Edits to a nanobody designed against a Sigma-70 family RNA polymerase sigma factor

The target was a Sigma-70 family RNA polymerase sigma factor from Hyphomicrobiales, possibly a single domain of it: MIDMSRSGDLQAEIVSLIPALRAFARTFHRNSVDAEDLVQETLTKALANLGQFDPGTRMKSWLFTIMRNTFCTKFRIAKREAPGSKKCVSGSGVELPSQE

The starting binder was a 126-residue nanobody (VHH): QVQLVESGGGLVQAGDSLRLSCAASGRTSSLKIMAWFRQAPGKEREFVAAIVLSDGSTYYADSVRGRFTISKDNAKNTVNLRMNSLKSEDTAIYYCAAILRPLVGLVGAPEIYYYWGQGTQVTVSS

Computed backbone of the complex, before any changes:
Amino acid sequence: MIDMSRSGDLQAEIVSLIPALRAFARTFHRNSVDAEDLVQETLTKALANLGQFDPGTRMKSWLFTIMRNTFCTKFRIAKREAPGSKKCVSGSGVELPSQE
Amino acid sequence: QVQLVESGGGLVQAGDSLRLSCAASGRTSSLKIMAWFRQAPGKEREFVAAIVLSDGSTYYADSVRGRFTISKDNAKNTVNLRMNSLKSEDTAIYYCAAILRPLVGLVGAPEIYYYWGQGTQVTVSS
């Protein structure tokens, strides 16, 4: 029961950050449908890994890291060579703490 | 890419039943959850019910549980809301909404829904 109350608080914080996620997604995709799909996938991964969220870190940064890693994983798969996006060339801050 | 159109709203008396329908068109195979929200004048948009299209799981707001039933008709790409024992506090514009990912933990948050219908008015008089 206590964990459900804390999970509800974290979910509410995620919801409050959805506008920021949508804005950040547009830096990866010009097409609004593709940007929305990235937002939805980021939320899916965040909810699946919510128990691993470190309260000592900022939720916005954690979500943005998930989003960048999600985009970059798809970008590398779509390209058979090295990544072409500048947002993906640095590894710092882009790793997901958990598996997909 | 997906359009949602609600129908079935109207003026009814308290205690009556009413059935709303939401027809989805376009790339409907990508939809994962469909939901109903409502908004009364001067109030925030409120979750009513949701259905997970893959397995038919349903979720209801406490205020409507036991009175409202959400269901799907896969052959017609339609989601229905049967509203029984209507009360004056059920008066609102009812909106159909949909998302492409199974975000079940957040079904009650209007912020996650990308596709919205135009709404249909339900008025319950005493």

The site was a helical surface of the target with a nonpolar portion (Val15, Ile18, Leu43, Leu47), an acidic stretch (Glu36, Asp37, Glu41) and polar or basic residues including Gln11, Arg22, Ser32, Gln40 and Thr44. The nanobody met it through its CDR3 loop, where all edits fell. Residues are numbered sequentially along each chain, not by an antibody scheme. All structures and binding effects were computed rather than measured. Each candidate was made from and compared with the current lead, initially the starting design.

Candidate 1. Binder Glu111, which lay against target Val15 and Ile18 and hydrogen-bonded through its backbone to Arg22, was changed to Met. The variant's affinity was estimated to be close to that of the current lead. Met111 kept these contacts and also reached target Pro19. The backbone bond needs no particular side chain, and either residue could probably cover the nonpolar surface. The edit was not kept.

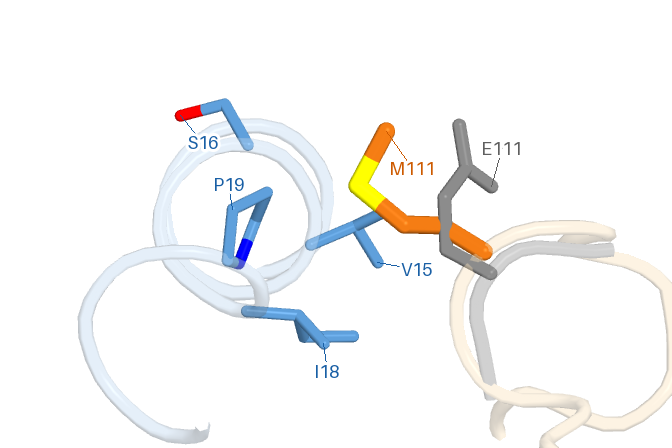
Glu111 to Met near Val15, Ile18 and Pro19, with the old side chain in gray, the new one in orange and target residues in blue. Dashes in these pictures mark polar contacts in a single prediction; a bond that most other predictions lack is treated as absent in the text.

Candidate 2. The edits were Arg101 to Tyr and Leu103 to Val. Arg101 formed salt bridges with target Asp37 and Glu41 and rested on Gln40, near the like-charged Lys74; Leu103 packed against target Leu43 and Thr44. With both applied, binding was predicted to go down, and the pair was dropped. No reliable binding pose emerged. Losing the positive charge and shortening the nonpolar side chain were both plausible causes.

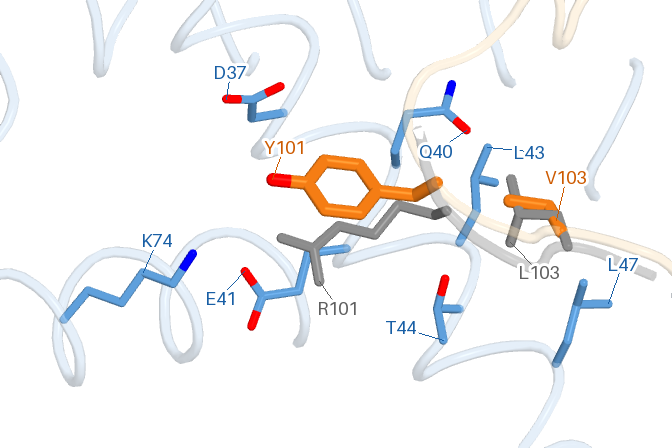
Arg101 to Tyr and Leu103 to Val, with target Asp37, Gln40, Glu41, Leu43 and Thr44.

Candidate 3. Ile99 to Ser was combined with Glu111 to Met. Ile99 contacted target Gln40, and Glu111 sat by Val15, Ile18 and Arg22. The modelled association was strongly disfavored relative to the current lead, which was retained. The binder could not be placed with confidence. Since Met111 alone had been neutral, Ser99 was the likelier cause, perhaps because a small polar residue at the start of CDR3 supported the loop poorly.

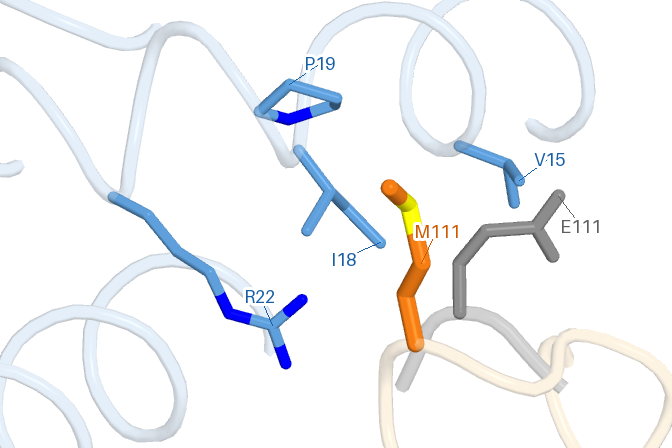
Glu111 to Met, with target Val15, Ile18, Pro19 and Arg22.

Candidate 4. The edits were Val107 to Ile and Ile112 to Val. Val107 had no persistent target contact, while the backbone of Ile112 hydrogen-bonded to target Gln40. Following these edits, predicted binding was enhanced, and the candidate became the current lead. Ile107 still made no lasting contact, Val112 kept the backbone bond, and binder Leu106 lost its packing on target Val15. The contacts did not explain the gain, and neither edit could be credited separately.

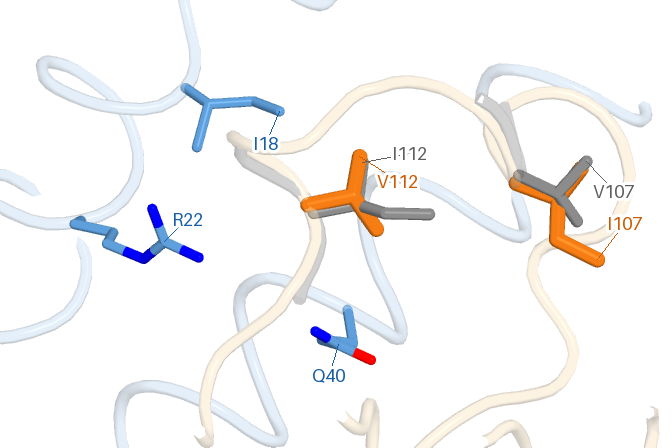
Val107 to Ile and Ile112 to Val, with target Ile18, Arg22 and Gln40.

Candidate 5. Binder Tyr114, which hydrogen-bonded to target Ser32 and lay against Glu36, was changed to Lys. The computed effect on binding was a reduction, so Tyr114 stayed. Lys114 touched Glu36 without forming a salt bridge and lost the bond to Ser32. The backbone bonds from binder Leu100 and Arg101 to target Gln40 also disappeared. The broad ring may have seated the loop in a way that a flexible chain could not.

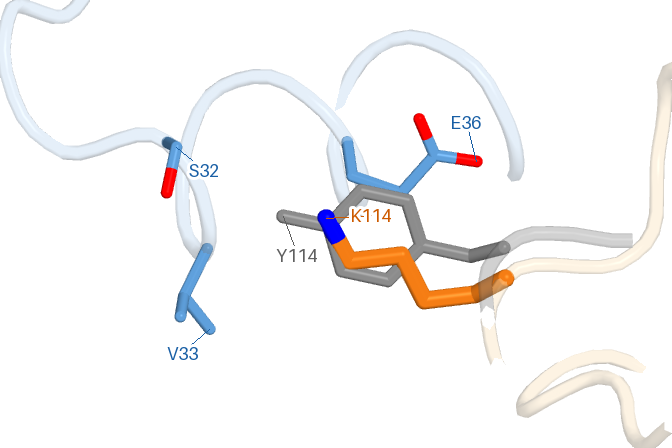
Tyr114 to Lys, with target Ser32, Val33 and Glu36.

Candidate 6. The edits were Leu100 to Gly and Leu103 to Asn. Leu100 packed on target Glu36 and bonded through its backbone to Gln40; Leu103 covered target Gln40, Leu43 and Thr44. Affinity was estimated to be far lower than that of the current lead, and both edits were discarded. The prediction gave no dependable pose. Glycine removes a side chain and loosens the backbone, while asparagine is short and polar, so either could have undermined the packing around Gln40.

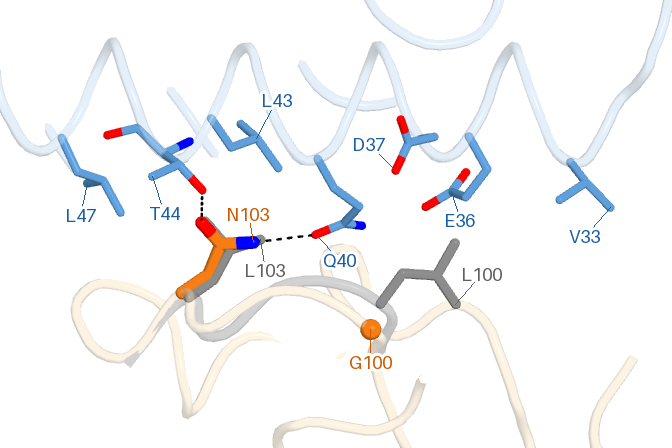
Leu100 to Gly and Leu103 to Asn, with target Glu36, Gln40, Leu43 and Thr44.

Candidate 7. Ile99 to Asp was paired with Tyr115 to Gln. In the current lead, Ile99 only grazed target Gln40, and Tyr115 only grazed target Val33. With both applied, binding was expected to fall sharply, and neither was kept. The complex had no well-defined arrangement. Such marginal contacts could hardly account for the loss, suggesting that one or both residues supported the loop itself. Asp99 may also have been repelled by the target's acidic stretch.

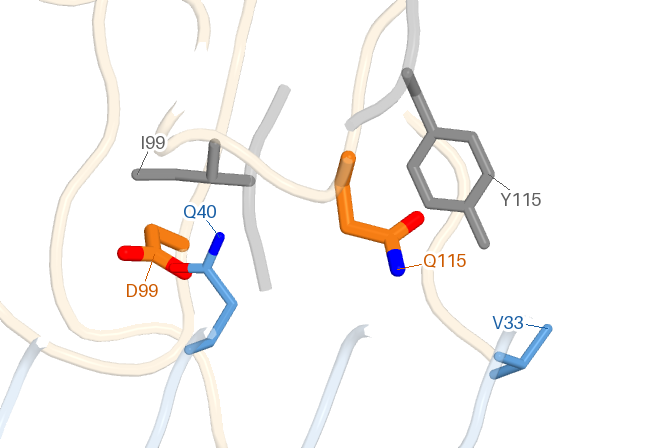
Ile99 to Asp and Tyr115 to Gln, with target Val33 and Gln40.

Candidate 8. Binder Ala109, which touched target Val15, was changed to Tyr. The modelled association was favored over that of the current lead, and Tyr109 was carried forward. The tyrosine packed on the same valine and gained no new partner. An aromatic ring offers much more surface than a methyl group, so it probably covered this nonpolar spot more completely.

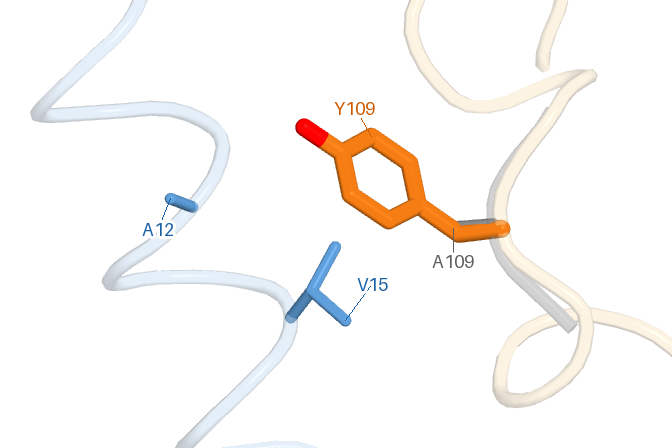
Ala109 to Tyr, with target Ala12 and Val15.

Candidate 9. The edits were Leu106 to Phe and Tyr114 to Phe. Leu106 now contacted target Gln11, Val15 and Leu47, and Tyr114 engaged target Ser32 and Glu36. Following these edits, predicted binding was essentially unaltered, and the current lead stood. Phe106 extended its packing to target Ile14 and Leu43. Phe114 lost the Ser32 bond but lay against Val33 and Glu36, and binder Val112 gained contact with target Ile18. The extra packing may have offset the missing hydroxyl, or both edits may have mattered little.

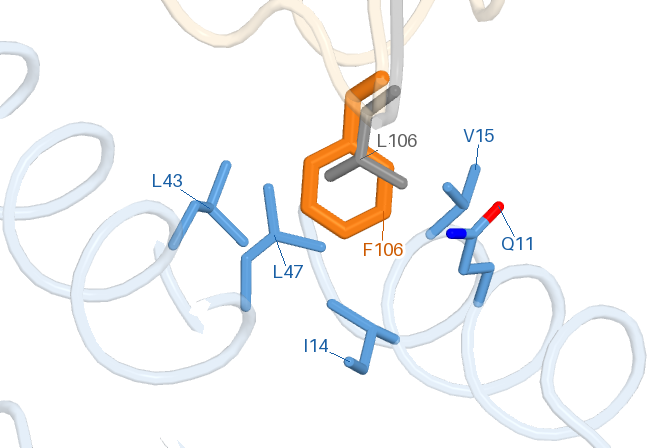
Leu106 to Phe, with target Gln11, Ile14, Val15, Leu43 and Leu47.

Candidate 10. Binder Arg101, which paired with target Asp37 and Glu41 and both packed on and backbone-bonded to Gln40, was changed to Gln. The computed effect on binding was a reduction, and the arginine was retained. Gln101 kept only the packing on Gln40. Binder Leu100 also lost its backbone bond to that residue, and Leu103 lost contact with it. The salt bridges apparently anchored this part of the loop, outweighing any repulsion from target Lys74.

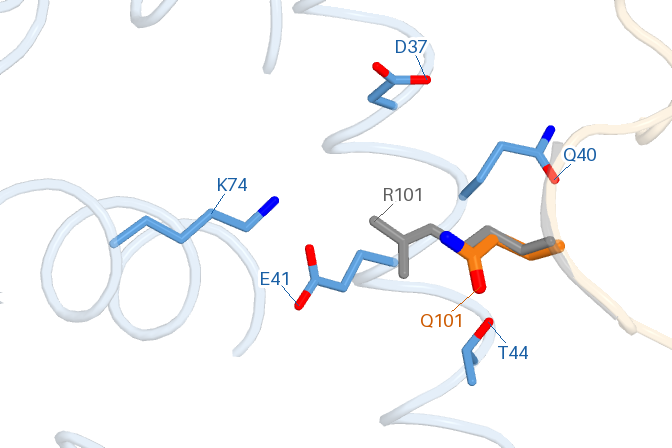
Arg101 to Gln, with target Asp37, Gln40, Glu41 and Lys74.

Candidate 11. The edits were Leu103 to His and Tyr114 to His. Leu103 rested on target Gln40, Leu43 and Thr44, and Tyr114 on Glu36, with its bond to Ser32. Affinity was estimated to be far below that of the current lead, so the pair was rejected. His103 kept the packing, reached target Leu47 and hydrogen-bonded to Gln40 and Thr44. His114 retained only Glu36, and the backbone bonds from binder Leu100 and Arg101 to Gln40 were lost. The resemblance to Lys114 suggested that position 114 contributed, although a cost of burying His103 could not be excluded.

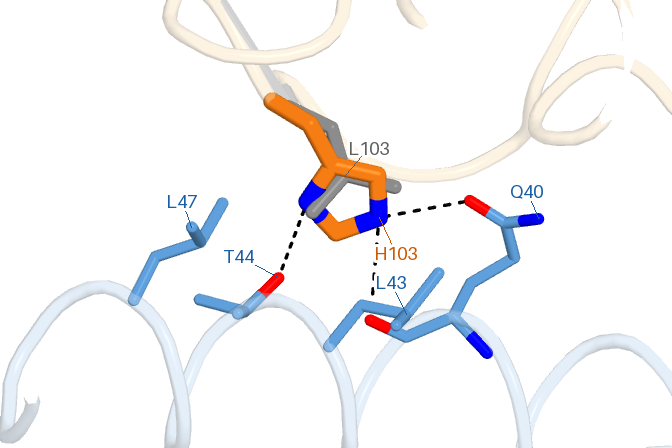
Leu103 to His, with target Gln40, Leu43, Thr44 and Leu47.

Candidate 12. Leu103 to Val was combined with Leu106 to Phe. Leu103 contacted target Gln40, Leu43 and Thr44, and Leu106 contacted target Gln11, Val15 and Leu47. With both applied, binding was predicted to drop steeply, and the current lead was unchanged. Val103 reached only Thr44, whereas Phe106 made the same contacts as in the neutral candidate 9. This pointed to valine being too short to span the surface from Gln40 to Leu43, though the edit was not tested alone.

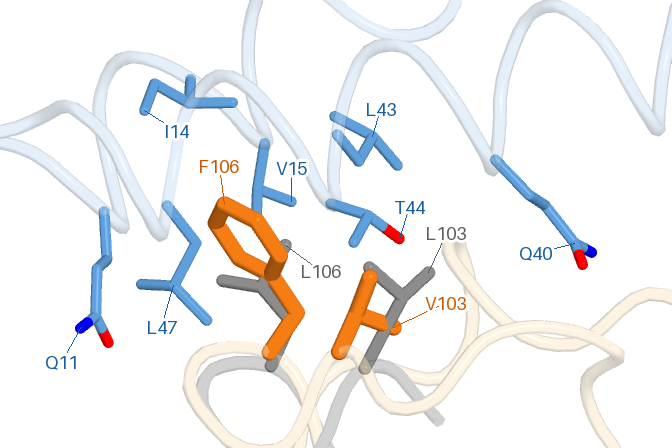
Leu103 to Val and Leu106 to Phe, with target Gln11, Val15, Gln40, Leu43, Thr44 and Leu47.

Candidate 13. The edits were Leu103 to Ile and Tyr109 to Ile. Leu103 lay across target Gln40, Leu43 and Thr44, and Tyr109 covered target Val15. The modelled association was disfavored relative to the current lead, and neither edit was adopted. Ile103 lost Thr44, while Ile109 still touched Val15. Branching closer to the backbone may have fitted position 103 less well, and the smaller residue at 109 may have given up the ring's coverage.

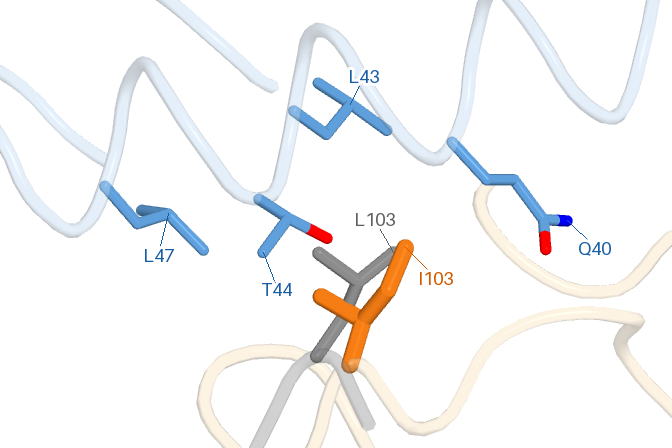
Leu103 to Ile, with target Gln40, Leu43, Thr44 and Leu47.

Candidate 14. The edits were Gly105 to Gln and Gly108 to Thr. Gly105 brushed target Gln11 and Leu47, and Gly108 had no consistent target contact. Following these edits, predicted binding was enhanced, and both entered the current lead. Gln105 packed against Leu47, while Thr108 still had no regular partner. The added packing may have helped, as may the stiffening expected from replacing glycines in a long loop, but the edits were not separated.

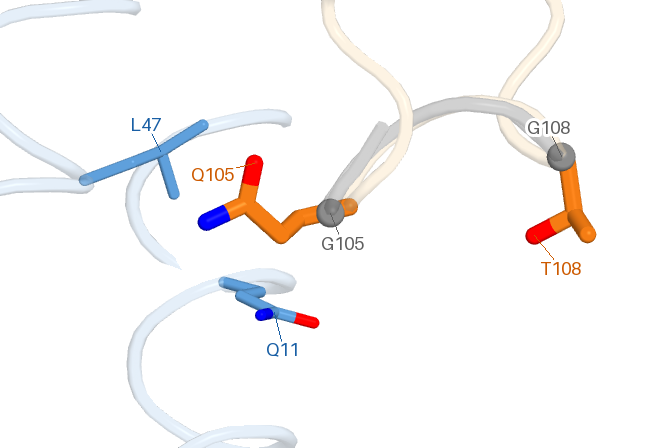
Gly105 to Gln and Gly108 to Thr, with target Gln11 and Leu47.

Candidate 15. Tyr109 to Val was paired with Tyr114 to Arg. Tyr109 packed on target Val15, and Tyr114 engaged target Ser32 and Glu36. The computed effect on binding was a large reduction, so both tyrosines remained. Val109 still touched Val15. Arg114 formed a salt bridge with Glu36 but lost Ser32 and came near the positively charged target Arg22. Binder Leu100 lost its backbone bond to Gln40, and Leu106 its contact with Gln11. The salt bridge apparently could not make up for the lost rings and nearby like charge.

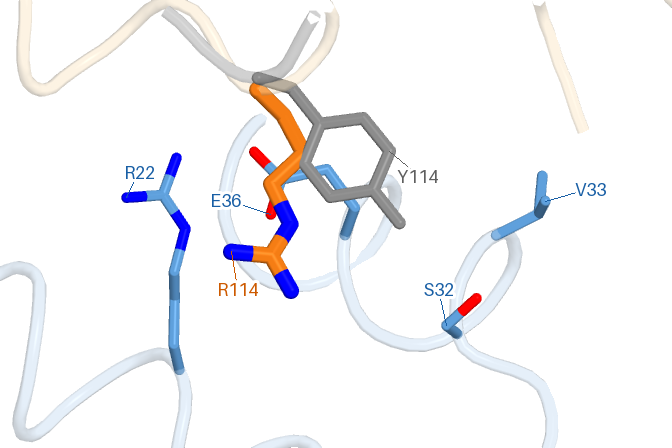
Tyr114 to Arg, with target Arg22, Ser32, Val33 and Glu36.

Candidate 16. The edits were Ile99 to Met and Leu103 to Arg. Ile99 had only marginal contact with target Gln40, while Leu103 packed on Gln40, Leu43 and Thr44. Affinity was estimated to be close to that of the current lead, which was kept. Met99 made no stable contact. Arg103 hydrogen-bonded to Gln40 and Thr44 and lay along Leu43 and Leu47. However, binder Arg101 lost its salt bridge to Asp37, and both it and Leu100 lost their backbone bonds to Gln40. The long arginine chain probably replaced some of leucine's packing, with gains and losses roughly cancelling.

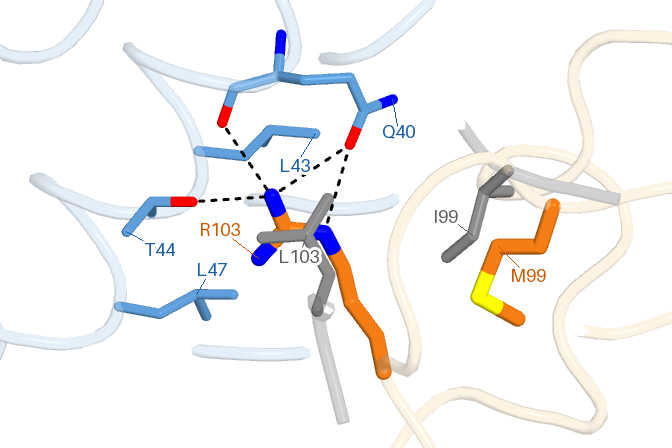
Ile99 to Met and Leu103 to Arg, with target Gln40, Leu43, Thr44 and Leu47.

The best design overall was candidate 14, carrying Gly105 to Gln, Val107 to Ile, Gly108 to Thr, Ala109 to Tyr and Ile112 to Val. It was predicted to bind far better than the starting design, with moderate confidence in the modelled interface.

Final sequence: QVQLVESGGGLVQAGDSLRLSCAASGRTSSLKIMAWFRQAPGKEREFVAAIVLSDGSTYYADSVRGRFTISKDNAKNTVNLRMNSLKSEDTAIYYCAAILRPLVQLITYPEVYYYWGQGTQVTVSS

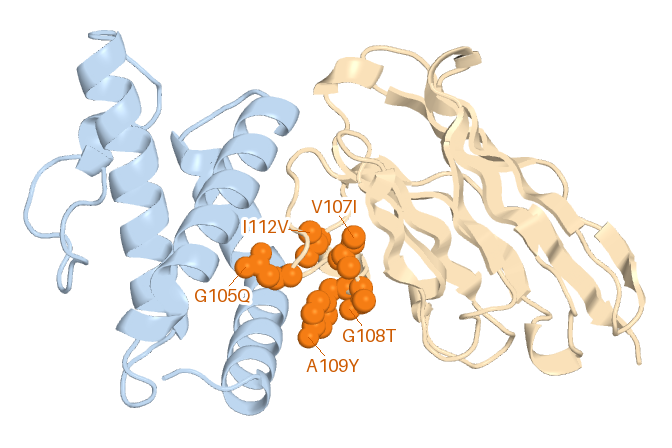
The final complex, with the target in pale blue, the binder in pale orange and side chains that differ from the start as orange spheres.

For this target, the predictions favored a CDR3 that combined a charged anchor with nonpolar coverage. Binder Arg101 paired with target Asp37 and Glu41, while the backbone at 100, 101 and 112 bonded to Gln40, and that at 111 to Arg22. Leucine suited position 103 over target Leu43 and Thr44, and a large nonpolar residue suited 106 by Val15 and Leu47. Tyrosine was preferred at 109 on Val15 and at 114 by Ser32 and Glu36. Gln105 with Thr108, and Ile107 with Val112, were supported only as pairs. Met111 was tolerated, as were Phe106 with Phe114 and Met99 with Arg103.

The predictions argued against removing the charge at 101 or placing a positive residue at 114. Less directly, from combined edits, they disfavored small polar residues at 99, glycine at 100, short or beta-branched residues at 103, aliphatic replacements for Tyr109 and histidine at 114. New hydrogen bonds or salt bridges brought no predicted gain when the loop's existing bonds to Gln40 were lost alongside them.